Biochemist: The target is a DUF5615 domain-containing protein from Halobacteriales.

Target sequence: MAQLSFLADEHVKRSYIHALRGNGVDVVAVIEGDRTGQKDDVHLQRSSQRNLVVVTNDDDFVRLAQKQSHTGIVFYSEQNHDPSDFVTAIRRIDRFFSPDDMRNHVEWLENWL

Starting minibinder: QDSLDELIDKAIEKLIAVYREAKKFHGKGGGRKSFISIFSALIAALYRLKRFLRRKRRRRRRR

Predicted complex (target, then binder):
Amino acid sequence: MAQLSFLADEHVKRSYIHALRGNGVDVVAVIEGDRTGQKDDVHLQRSSQRNLVVVTNDDDFVRLAQKQSHTGIVFYSEQNHDPSDFVTAIRRIDRFFSPDDMRNHVEWLENWL
Amino acid sequence: QDSLDELIDKAIEKLIAVYREAKKFHGKGGGRKSFISIFSALIAALYRLKRFLRRKRRRRRRR
Repeated sequence: MAQLSFLADEHVKRSYIHALRGNGVDVVAVIEGDRTGQKDDVHLQRSSQRNLVVVTNDDDFVRLAQKQSHTGIVFYSEQNHDPSDFVTAIRRIDRFFSPDDMRNHVEWLENWL
Repeated sequence: QDSLDELIDKAIEKLIAVYREAKKFHGKGGGRKSFISIFSALIAALYRLKRFLRRKRRRRRRR
């Protein structure tokens, strides 16, 4: 029943982040639209405190995950998901996986559409 | 209204509930990872079936 918290990397569209937050998903954005460099420090502090699951379209993260411990990755390969479909898949993943389940796990968003 | 969609939704809910209960009996070892993978694959497949059926209905109905 523990809810996941997500870190959206810099390539995740703002429309996805906005739609996720509007639907009750706890997500921190690397590209928070902050006008200052202070958001890097805030993101790092939040990441260390919350065991964030990375949401990314960058398949380099998937390759790195095979070599290192991590707190979980949701990967998506299709760049033009409808934002409502994106949110639906993230919420389905969030409903099924606990934070412990996501440890060292990569899940494909497209499996949950 | 659509009884197949409703049945699939109920099956998904039941599978999630079974998964959460059964997970309490598995430790953090490798057997747990296989268990997670099996249940997630089953549930994901049911969601993909829902999507397939939704797409067929939308294609038959013009927007």

Structural biologist: All structures and binding effects here are computed, with none measured.

Biochemist: What does K23E/S40F/A44W/K50G do to the binder?

Structural biologist: It makes a far poorer predicted binder, with no reliable placement on the target. In the starting design, K23 on the first helix hydrogen-bonds to target S98 and pairs with target D101, which a glutamate could repel. On the second helix, the small S40 and A44 lie against target W112, where two aromatics may not fit. Glycine removes K50's like charge near target R92 but can weaken a helix. No single swap can be blamed.

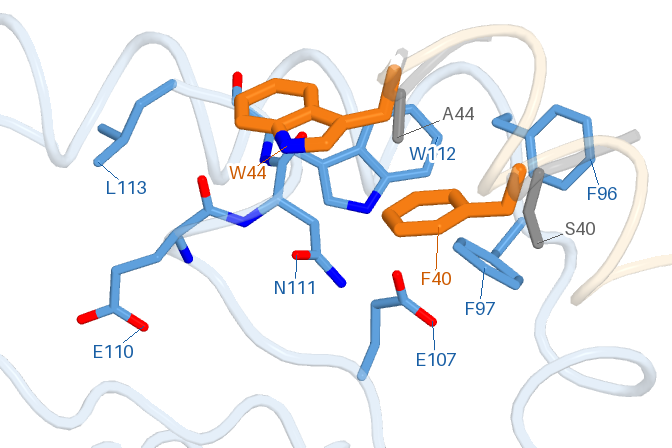
S40F/A44W overlaid on the earlier pose near target F96, F97, N111 and W112, with old side chains gray, new ones orange and target residues blue. These views use one predicted model apiece and draw its polar contacts as dashes; the text counts only contacts that most of the models share.

Biochemist: What about S40R on the starting design?

Structural biologist: That comes out behind in the prediction. The arginine keeps serine's contacts with target F96, F97 and W112 and adds a salt bridge to target E107, while binder I36 loses touch with target F97. That loss may matter, but the contacts don't settle why.

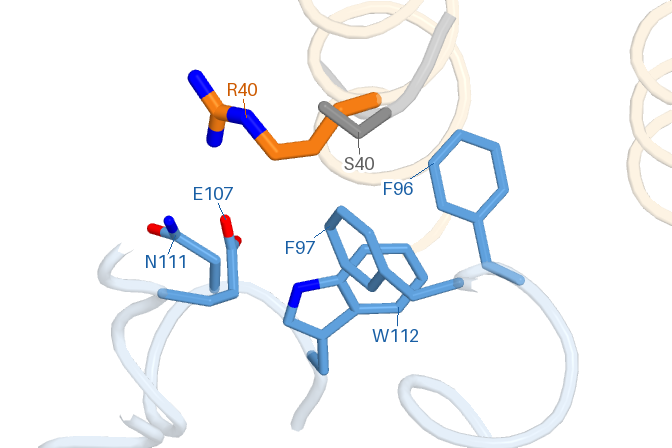
S40R beside target F96, F97, E107 and W112.

Biochemist: And R20W, on the first helix?

Structural biologist: It is a poorer predicted binder. Arginine hydrogen-bonds to the backbone of target R95; tryptophan instead bonds to the backbone of target F96 and rests on target M1 and S98. Binder E13 gains a salt bridge to target R95 and binder R51 a hydrogen bond to target L113's backbone, but binder I16 stops packing on R95. The ring may shift the helix unfavorably despite the added contacts.

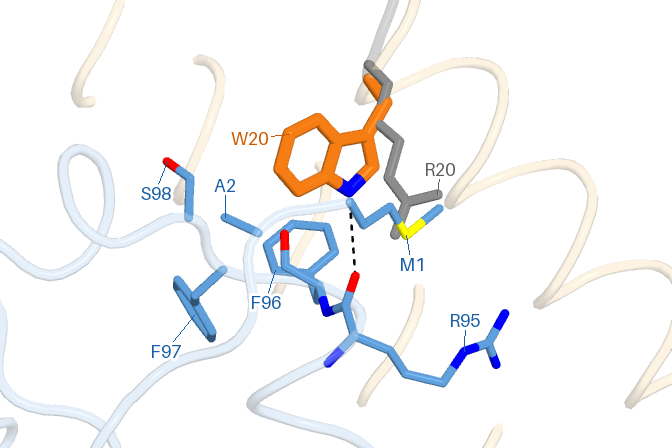
R20W with target M1, R95, F96 and S98.

Biochemist: How does Y47W fare?

Structural biologist: It falls far behind in the prediction. The tyrosine, on the second helix, packs against target R92 and W112, and with tryptophan no dependable complex emerges. Since this is the only swap, the site appears to need tyrosine's particular shape or hydroxyl, beyond just an aromatic ring.

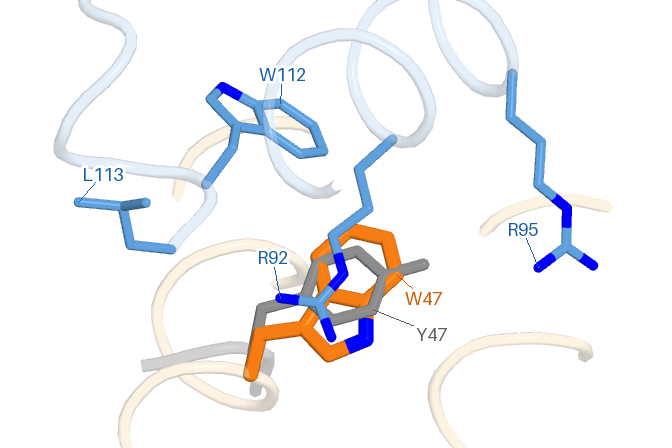
Y47W near target R92 and W112.

Biochemist: What happens with A44I?

Structural biologist: It is a better predicted binder and becomes the best design so far. Both side chains touch target N111 and W112. With the partners unchanged, the likely gain is that isoleucine covers more of the tryptophan ring than alanine's methyl can, burying more nonpolar surface.

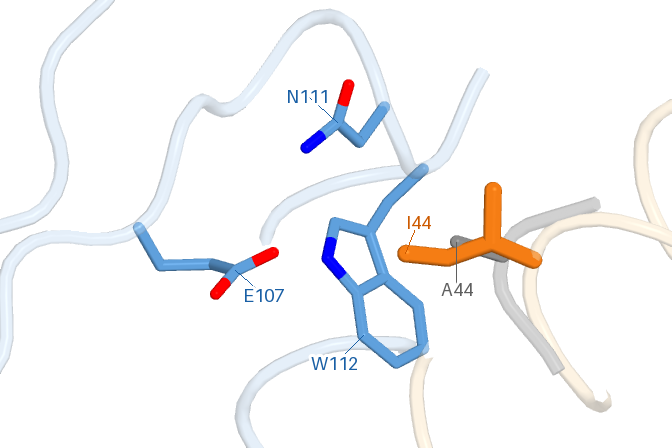
A44I against target N111 and W112.

Biochemist: With I44 in place, what does E13N/I16H/Y47Q/R51S do?

Structural biologist: The design comes out far behind in the prediction, and its position on the target is uncertain. Binder E13 can no longer offer a negative charge to target R95, and I16, which packs on that arginine, turns polar. The binder also gives up Y47's ring and R51's light touch on target L113. Any of these could contribute.

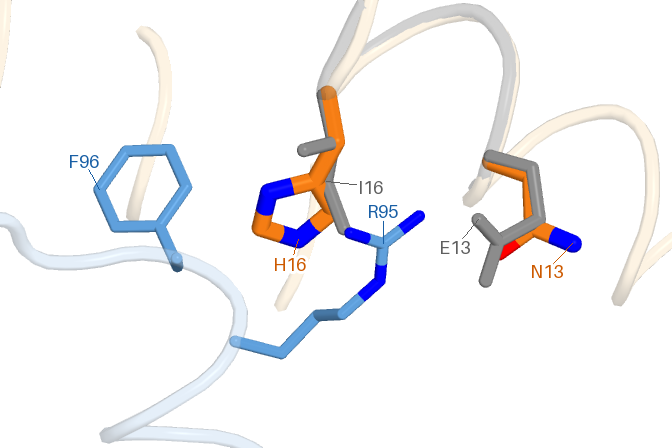
E13N/I16H overlaid on the earlier pose near target R95 and F96.

Biochemist: And R20E/R32I/I43R/Y47Q?

Structural biologist: That is a much poorer predicted binder, with no credible docking. It replaces binder R20, which bonds to target R95's backbone, and R32, which pairs with target D101. It also puts a charge where binder I43 packs on target F96 and W112, and removes Y47. Burying that charge could be costly, though its share is unknown.

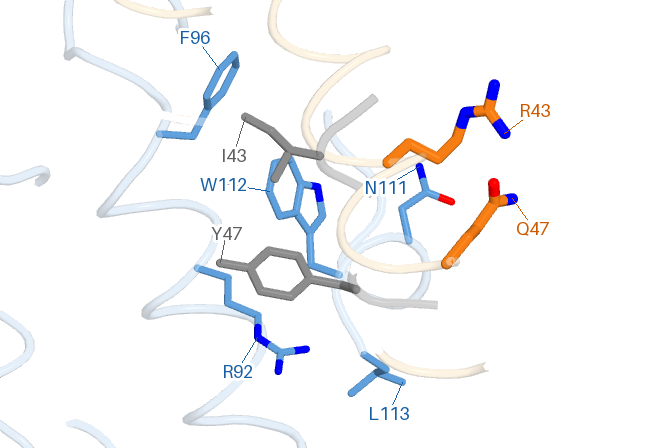
I43R/Y47Q overlaid on the earlier pose near target R92, F96 and W112.

Biochemist: What about R48K?

Structural biologist: It comes out about level in the prediction, so R48 stays. The arginine, on the second helix, hydrogen-bonds to target N111, while lysine only grazes target E110 and N111. That bond seems to add little.

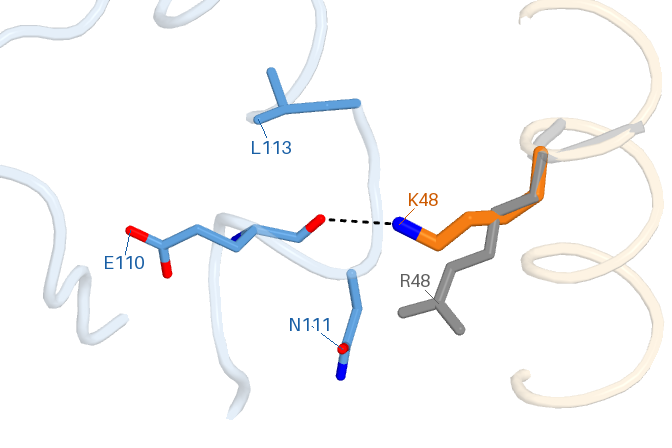
R48K near target E110 and N111.

Biochemist: How does R20Q/F39I/Y47K/R51L compare?

Structural biologist: It lands far behind in the prediction, without a trustworthy arrangement of the two proteins. The binder loses F39's ring against target F96, and lysine replaces Y47 beside target R92, possibly repelling it. The arginines at binder 20 and 51, near target R95 and L113, go too, so the causes can't be separated.

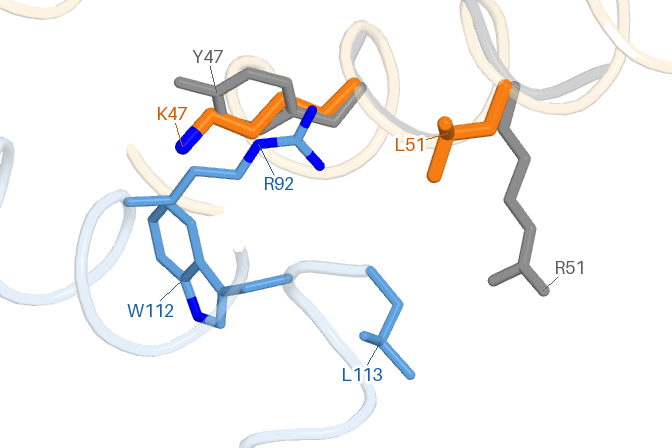
Y47K/R51L overlaid on the earlier pose near target R92, W112 and L113.

Biochemist: What does F39Y do?

Structural biologist: Predicted binding is essentially unchanged, and F39 is kept. Either ring packs from the second helix onto target F96, and the hydroxyl finds no new partner.

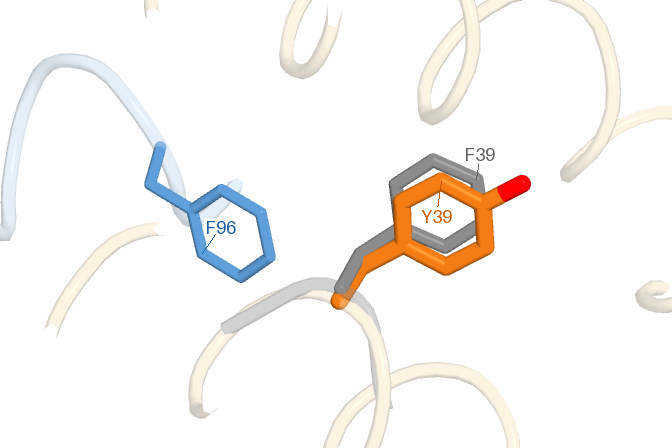
F39Y beside target F96.

Biochemist: And I36V?

Structural biologist: The prediction is roughly a tie, so I36 remains. Isoleucine touches target F97 and D101, whereas the shorter valine reaches only F97. The extra carbon's contact with the aspartate appears dispensable.

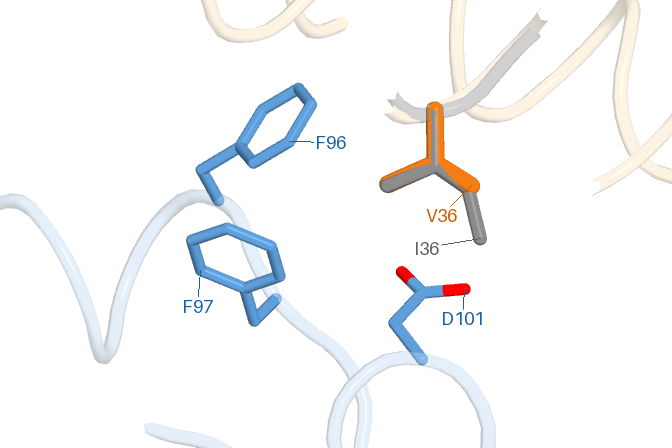
I36V near target F97 and D101.

Biochemist: What comes of R32K/I36H/Y47K/R48K?

Structural biologist: A far poorer predicted binder, for which no convincing pose is found. R48K is neutral alone, and R32K keeps a positive charge for target D101. That points tentatively to the polar histidine near target F97, or to losing binder Y47 against target R92 and W112.

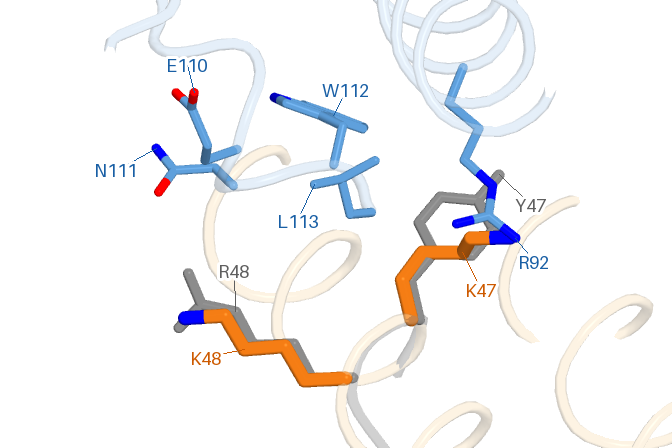
Y47K/R48K overlaid on the earlier pose near target R92, N111 and W112.

Biochemist: What about E13K/Y19E/I36V/I44K?

Structural biologist: It comes out well behind in the prediction, by a wide margin, and has no settled binding mode. Binder 13 turns positive beside target R95. Binder Y19, which packs on target F96 and hydrogen-bonds to target D101, turns negative, and lysine replaces the isoleucine on target W112. I36V is tolerated alone, so the new charges are the likelier culprits.

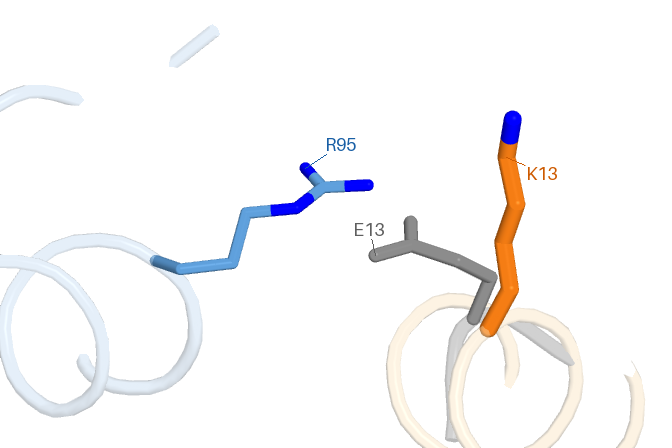
E13K overlaid on the earlier pose beside target R95.

Biochemist: Does S3E make a difference?

Structural biologist: The prediction hardly moves, and the swap isn't kept. This position lies in a loop at the binder's start, where neither side chain has a lasting contact with the target.

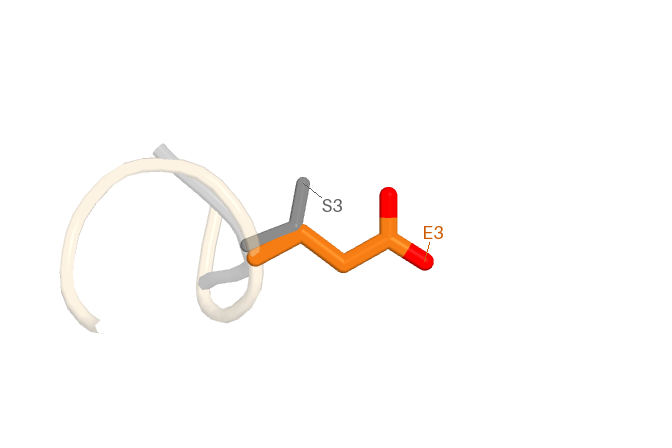
S3E, with no target residue close enough to be drawn.

Biochemist: How does I16L/F35V/S40R/I43V fare?

Structural biologist: It comes out ahead in the prediction and is now the best design so far. Binder R40 keeps serine's packing on target F96 and W112 and adds a salt bridge to target E107, and V43 touches both rings as isoleucine did. L16 only brushes target R95 and F96, and position 35 makes no steady contact either way. Binder Y19 moves its hydrogen bond from target D101 to the backbone of F96, while binder R20 and K23 lose theirs to target R95 and S98.

Biochemist: But S40R alone was a poorer predicted binder.

Structural biologist: Yes, with the same salt bridge, so its effect may depend on its surroundings. Perhaps the smaller V43 makes room, or I44 helps, but no swap here can be credited individually.

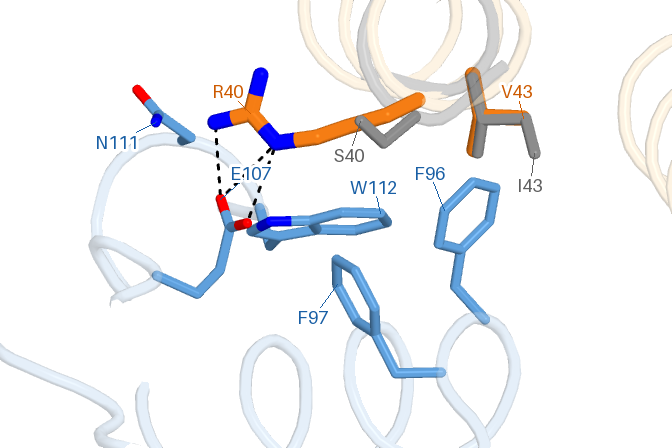
S40R/I43V among target F96, E107 and W112.

Biochemist: From there, what does R32H/R40F/I44T/Y47R do?

Structural biologist: The result is a much poorer predicted binder that can't be placed with confidence. It removes the arginines that pair with target D101 and E107, puts a smaller, polar residue on target W112, and swaps binder Y47 for a positive charge beside target R92. Several losses may add up.

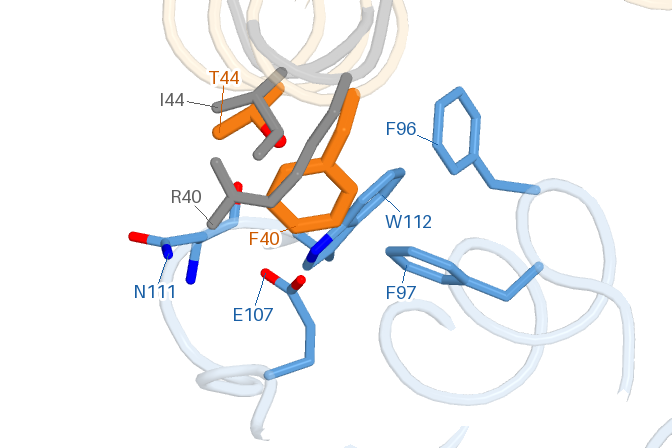
R40F/I44T overlaid on the earlier pose near target F96, E107 and W112.

Biochemist: Which design is best overall?

Structural biologist: The one carrying I16L/F35V/S40R/I43V/A44I. It is a far better predicted binder than the starting design, and its interface is modelled with confidence.

Final sequence: QDSLDELIDKAIEKLLAVYREAKKFHGKGGGRKSVISIFRALVIALYRLKRFLRRKRRRRRRR

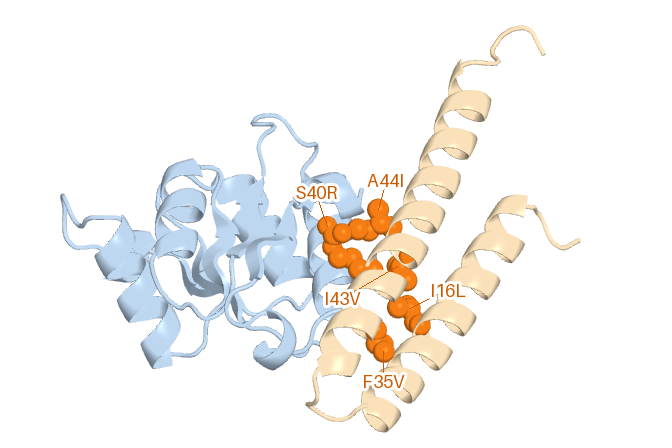
The whole final complex, with the target pale blue, the binder pale orange and side chains that differ from the start as orange spheres.

Biochemist: So what does this target want from a binder?

Structural biologist: The predictions favor nonpolar cover for target F96 and W112. That means tyrosine at binder 19, phenylalanine or tyrosine at 39, valine or isoleucine at 43, and isoleucine over alanine at 44. Binder Y47, against target R92 and W112, looks especially sensitive: every design replacing it falls far behind, though only tryptophan is tested alone.

Around that core, the favored design matches charges, with binder E13 facing target R95, and binder K23 and R32 facing target D101. Binder R40 reaches target E107 but is favored only alongside other swaps. Binder 3, 36 and 48 tolerate the modest changes tried.

The predictions argue against tryptophan at binder 20 or 47. Less certainly, because those swaps come in groups, they argue against aromatics at 40 or 44, charges at 19, 43 or 44, and reversing the charges at 13 or 23.